Biochemist: The target is the bacterial glycosidase lys177, and the binder is an antibody Fv.

Target sequence: MSITEQQLQSIMPNARRQAGVFVSALNTAMKHYQIVGPKRAAAFLAQIGHESGQLRYVREIWGPTAVQRGYEGRADLGNTVPGDGRKYCGRGLVQITGRANYAKCGEALGLDLISHPELLELPQHAAMSAAWFWKQKGLNDLADRDEFNTITRRVNGGLNGLADRLALWKKAREVLA

Starting Fv: VH: QVQLQESGPGLVKPSETLSLTCTVSGFSISNRGWHWVRQAPGKGLEWLGVIDDEGKSKYNTPFTSRLTISVDTSKNQFSLKLSSVTAADTAVYYCARQNDGYLDHWGQGTLVTVSS VL: EIVLTQSPDFQSVTPKEKVTITCRASQSVEKYLHWYQQKPDQSPKLLIKHASTLLSGIPSRFSGSGSGTDFTLTINSLEAEDAATYYCQQDLNNKWTFGQGTKLEIK

Where does the antibody sit?

Structural biologist: Mainly along the target loop from Arg56 to Thr65 and the helix that follows. The site offers a hydrophobic Ile61, exposed backbone and the positive charges of Arg59, Arg69 and Arg86. Numbering is sequential along each chain; antibody residues carry VH or VL, and all others are the target's. None of these antibodies has been made or tested, so structures and binding effects alike are predictions.

Biochemist: What impact does VH S57Q + VH D100E have on binding strength?

Structural biologist: Predicted strength is about the same, so the starting design remains the incumbent. VH position 57 only grazes Tyr57 and Ile61 with either side chain. VH Glu100 keeps the aspartate's salt bridge to Arg69 and its packing against Thr65, Ala66 and Arg69, while trading a hydrogen bond to the Ala66 backbone for a main-chain bond with Pro64. A longer acid appears acceptable here.

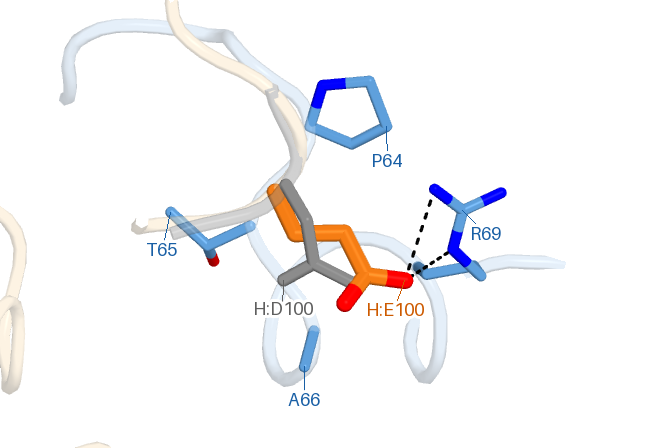
VH D100E beside Pro64, Thr65, Ala66 and Arg69, with the old side chain gray, the new one orange and target residues blue. Here and below, any dashes link polar atoms that lie close in one sampled model; the discussion ignores those that don't recur across predictions.

Biochemist: Is the effect of VH K58N + VL T53E on affinity positive, negative or null?

Structural biologist: Strongly negative in the prediction, with no reliable placement of the antibody. VH Lys58 lies against Tyr57 and Ile61 in the incumbent, whereas VL Thr53 has no consistent contact. Asparagine may be too short and polar to replace lysine's hydrocarbon stem, though the two mutations aren't separated.

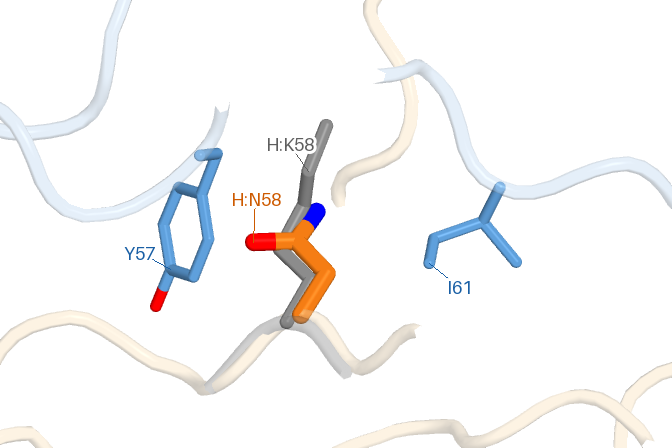
VH K58N overlaid on the incumbent's pose, near target Tyr57 and Ile61.

Biochemist: Explain what VH V50W + VH S57M does to binding.

Structural biologist: It severely impairs modelled binding, and the pose becomes uncertain. VH Val50 sits against Ile61, where a bulky indole plausibly has no room. VH Ser57 hardly meets the target, but its methionine replacement could contribute too.

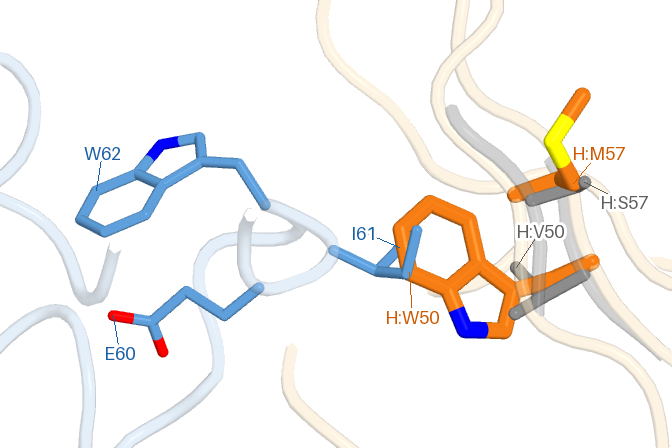
VH V50W + VH S57M overlaid on the incumbent's pose, near target Glu60, Ile61 and Trp62.

Biochemist: How does VH V50F + VH E54R affect binding strength?

Structural biologist: Computed strength falls sharply, without a dependable complex. VH Glu54 normally forms salt bridges with Arg59 and Arg86, so arginine would replace attraction with repulsion. Phenylalanine at VH position 50 may also crowd Ile61. Either could account for the loss.

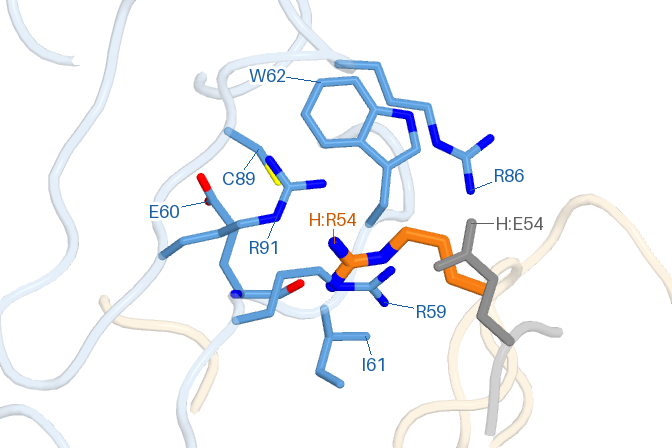
VH E54R overlaid on the incumbent's pose, with target residues including Arg59, Arg86 and Arg91.

Biochemist: Is VH D100Y + VL N94F positive, negative or null for affinity?

Structural biologist: Predicted to be very negative, leaving no trustworthy pose. Tyrosine removes the charge that VH Asp100 offers Arg69. VL Asn94 rests against Glu60 and Ile61 and hydrogen-bonds to the Ile61 backbone, a bond that a phenyl ring cannot make. Extra aromatic surface seems a poor exchange for these polar contacts.

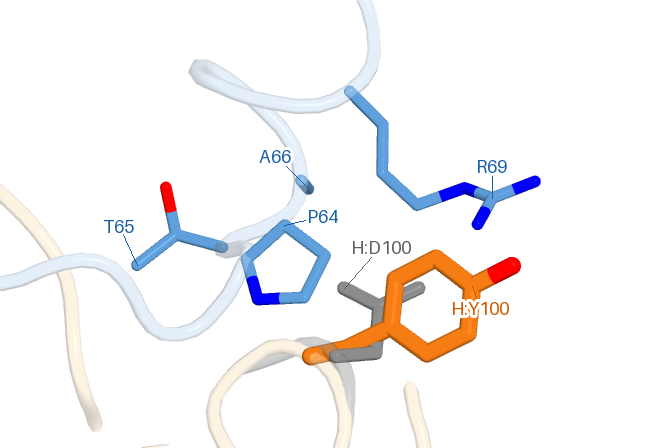
VH D100Y with target Pro64, Thr65, Ala66 and Arg69.

Biochemist: What does VH N31W + VH E54M do to binding?

Structural biologist: It is expected to weaken binding greatly, and the candidate cannot be placed with confidence. In the incumbent, VH Asn31 hydrogen-bonds to Arg86, and VH Glu54 pairs with both Arg86 and Arg59. Hydrophobic replacements probably leave these arginines short of polar partners.

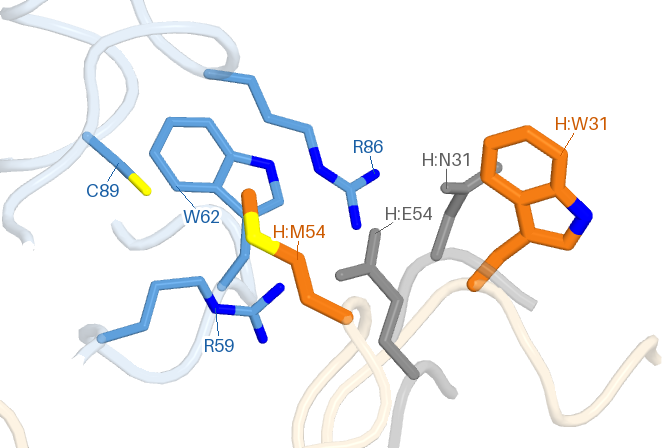
VH N31W + VH E54M overlaid on the incumbent's pose, near target Arg59, Trp62, Arg86 and Cys89.

Biochemist: Identify the impact of VH R32L + VH Y59V on binding strength.

Structural biologist: Predicted strength drops steeply, and no clear pose emerges. VH Arg32 only brushes Trp62 and Gly63 beforehand, while VH Tyr59 bonds to Tyr57 through its own backbone, as valine could too. Those contacts don't explain so large a loss.

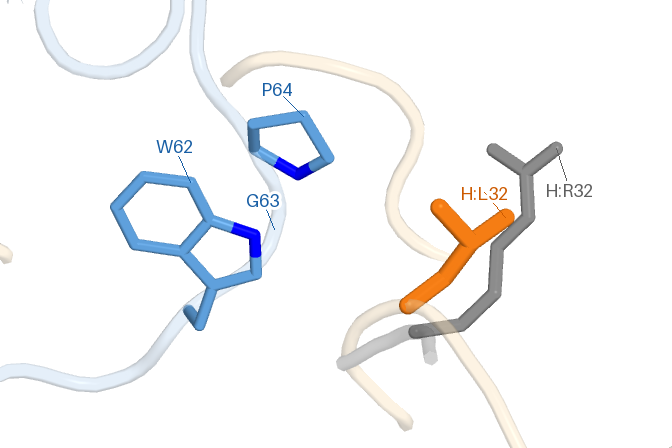
VH R32L overlaid on the incumbent's pose, near target Trp62, Gly63 and Pro64.

Biochemist: Which way, if any, does VH G33A + VL Q27H move affinity?

Structural biologist: The predicted effect is positive, and this candidate becomes the incumbent, carrying both mutations forward. VH Gly33 lightly touches Trp62; alanine extends that light contact to Ile61 and Gly63. VL Gln27 skims Leu159, Asn160 and Gly161, whereas histidine makes no lasting contact. The added methyl might fill a small gap or stiffen CDR-H1, but neither mutation can be credited alone.

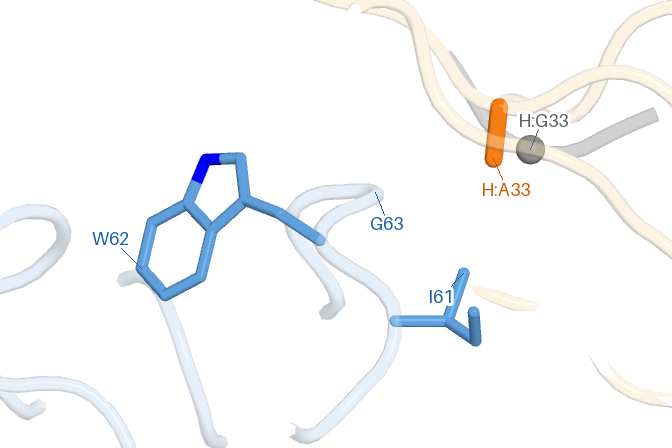
VH G33A with target Ile61, Trp62 and Gly63.

Biochemist: Explain what VH K58R + VH Y59P does to binding.

Structural biologist: It leaves modelled binding roughly unchanged, so the incumbent stays. VH Arg58 lies against Tyr57 and Ile61 as lysine does, suggesting that either long, positive side chain serves. Proline has no backbone NH, and the hydrogen bond from VH position 59 to Tyr57 disappears, as does the packing of VH Asp100 against Thr65. Neither contact seems essential in this combination.

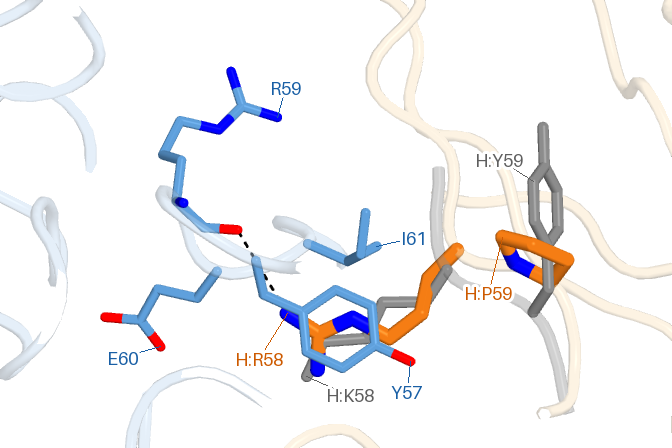
VH K58R + VH Y59P with target Tyr57, Arg59, Glu60 and Ile61.

Biochemist: What happens to binding strength with VH D52N + VH Y59R?

Structural biologist: It is predicted to decrease. VH Asn52 keeps the aspartate's hydrogen bond to the Trp62 backbone and meets Ile61, but loses the salt bridge to Arg59. VH Arg59 preserves the backbone bond to Tyr57. Elsewhere, VH Thr61 gains a hydrogen bond to Arg56, VH Asp100 loses its bond to Ala66, and VH Lys56 brings its positive charge close to target Arg59. Poorer charge balance around that arginine is a likely cause.

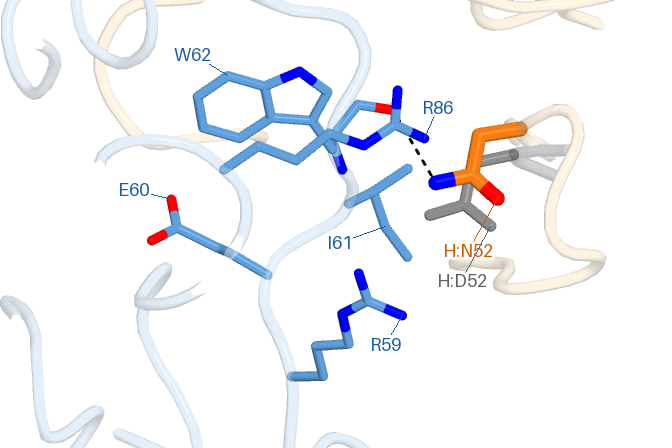
VH D52N with target Arg59, Glu60, Ile61, Trp62 and Arg86.

Biochemist: Is the effect of VH N31S + VH D52Y positive, negative or null?

Structural biologist: Heavily negative for computed affinity, with the pose unresolved. Tyrosine removes the charge that VH Asp52 offers Arg59 and adds bulk where the aspartate bonds to the Trp62 backbone. VH Ser31 may also be too short to reach Arg86 as asparagine does.

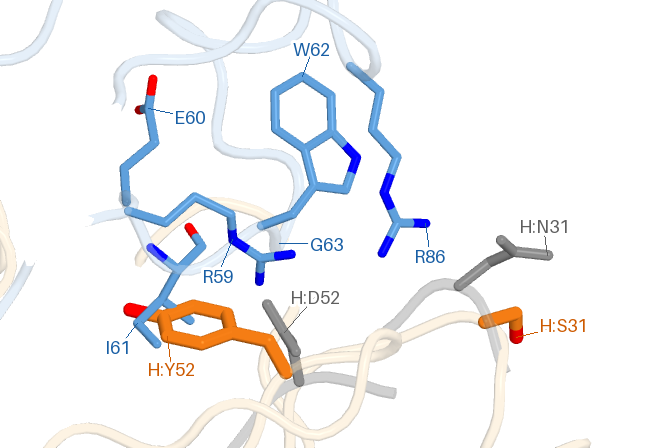
VH N31S + VH D52Y overlaid on the incumbent's pose, with target residues including Arg59, Trp62 and Arg86.

Biochemist: What does VH E54D + VH K56Y do to binding?

Structural biologist: It greatly enhances predicted binding, and both mutations join the incumbent. VH Asp54 retains the salt bridges to Arg59 and Arg86. VH Tyr56 gives up lysine's salt bridge to Glu121, still lies against Arg59, and adds hydrogen bonds to the backbone of Val58 and Arg59. Framework VH Thr61 now contacts Asn14 and Arg56, hydrogen-bonding to the latter, while VH Asn31 loses its bond to Arg86 and VH Ser65 its packing against Arg16.

A neutral ring that bonds to the loop plausibly suits Arg59 better than another positive charge, although the shorter acid may share the credit.

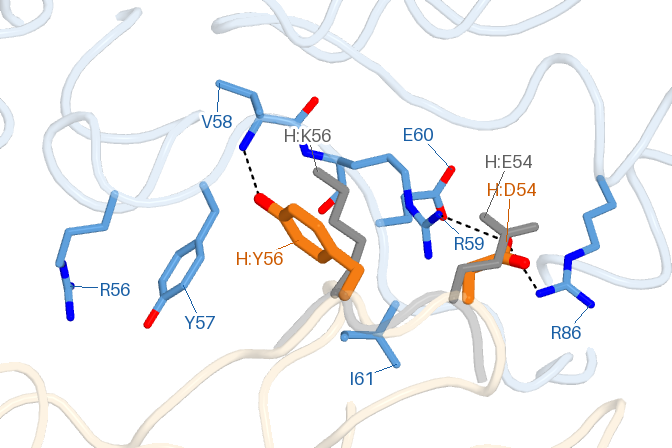
VH E54D + VH K56Y with target residues including Arg56, Val58, Arg59 and Arg86.

Biochemist: Identify the impact of VH K58E + VL W96L on binding strength.

Structural biologist: Modelled strength decreases sharply, and the pose shifts. VH Lys58 and VL Trp96 both press against Ile61 in the incumbent. The glutamate keeps only Tyr57, and the leucine has no stable contact. VH Tyr56 and VH Tyr59 also lose their hydrogen bonds to the loop, suggesting that enclosing Ile61 helps align the neighbouring polar contacts.

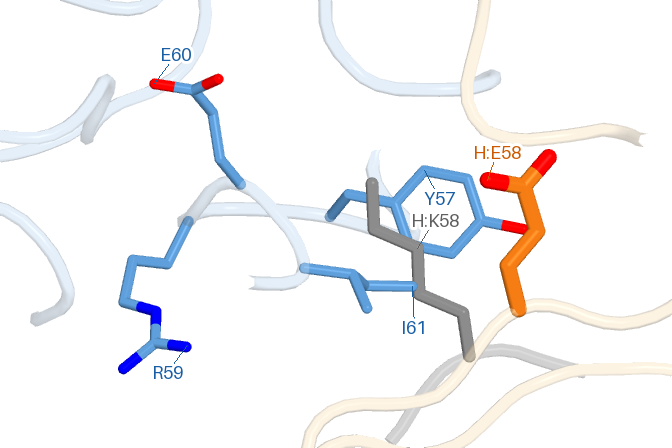
VH K58E with target Tyr57, Arg59, Glu60 and Ile61.

Biochemist: Is VH A33L + VH K58N positive, negative or null for affinity?

Structural biologist: Strongly negative in the prediction, and the antibody adopts a different pose. VH Leu33 meets target His32, away from alanine's neighbours Ile61, Trp62 and Gly63, and VH Asn58 loses lysine's hold on Tyr57 and Ile61. Leucine may be too large, but VH K58N also appears in an earlier poor candidate and could be responsible.

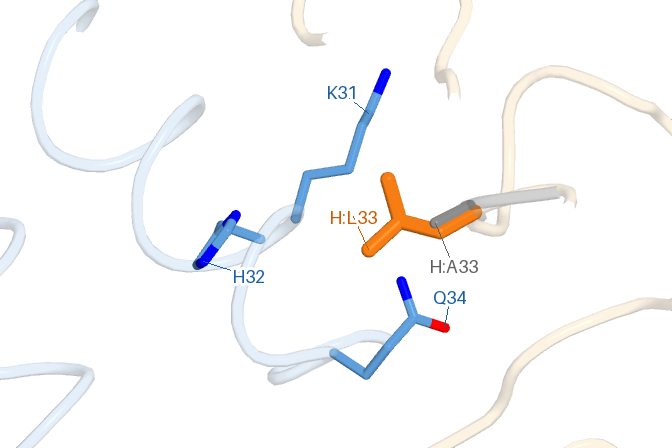
VH A33L near target Lys31, His32 and Gln34, with the incumbent overlaid on the new pose.

Biochemist: Explain what VH D52M + VH D100R does to binding.

Structural biologist: It severely impairs predicted binding. VH Met52 lies against Ile61 and Trp62 but lacks aspartate's salt bridge to Arg59 and hydrogen bond to Trp62. VH Arg100 makes a main-chain bond with Pro64, yet puts positive charge beside Arg69, formerly a salt-bridge partner. VH Asp53 and VH Asp54 also lose their bridges to Arg86, and VH Thr61 leaves Asn14. New packing by VH Tyr56, VL His27 and VL His50 apparently cannot make up for the lost charge pairs.

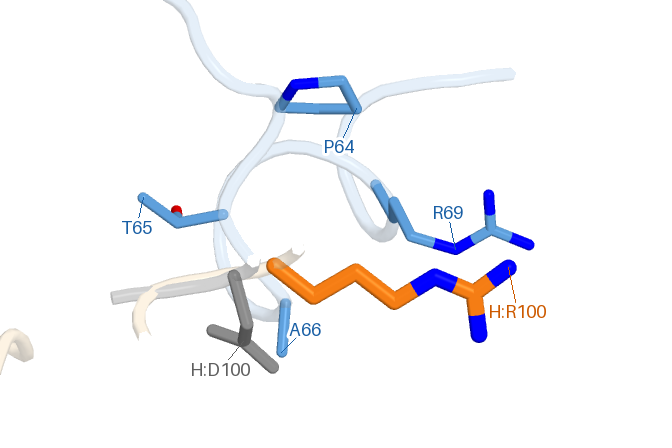
VH D100R with target Pro64, Thr65, Ala66 and Arg69.

Biochemist: Which design comes out best overall?

Structural biologist: The one carrying VH G33A + VH E54D + VH K56Y + VL Q27H. It is predicted to bind far better than the start, with a confidently modelled interface.

Its sequence: VH: QVQLQESGPGLVKPSETLSLTCTVSGFSISNRAWHWVRQAPGKGLEWLGVIDDDGYSKYNTPFTSRLTISVDTSKNQFSLKLSSVTAADTAVYYCARQNDGYLDHWGQGTLVTVSS VL: EIVLTQSPDFQSVTPKEKVTITCRASHSVEKYLHWYQQKPDQSPKLLIKHASTLLSGIPSRFSGSGSGTDFTLTINSLEAEDAATYYCQQDLNNKWTFGQGTKLEIK

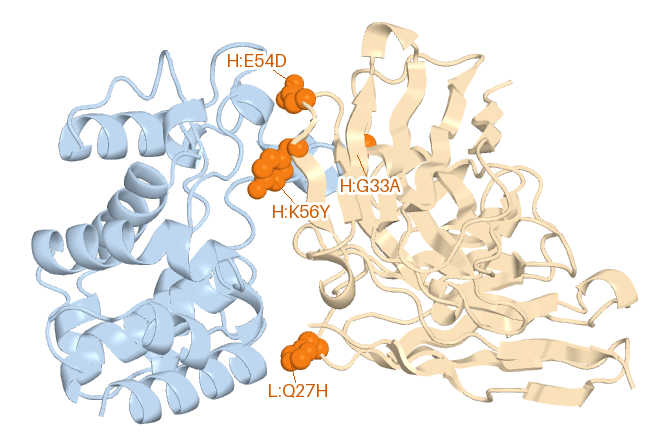
The final complex, with the target pale blue, the antibody pale orange and side chains that differ from the start as orange spheres.

Biochemist: So what does this target want from a binder?

Structural biologist: The predictions favor acids facing its arginines: VH Asp52 for Arg59, VH Asp53 for Arg86, VH Asp54 for both, and aspartate or glutamate at VH position 100 for Arg69. They favor surrounding Ile61 with compact VH Val50, aromatic VL Trp96 and a long lysine or arginine at VH position 58. VH Tyr56 and VL Asn94 supply hydrogen bonds to the loop's exposed backbone, with a small VH Ala33 alongside.

Because the mutations come in pairs, each individual preference is an inference. Still, the predictions argue against neutralizing or reversing those acids, adding bulk at VH positions 33 and 50, or shortening the side chains that enclose Ile61.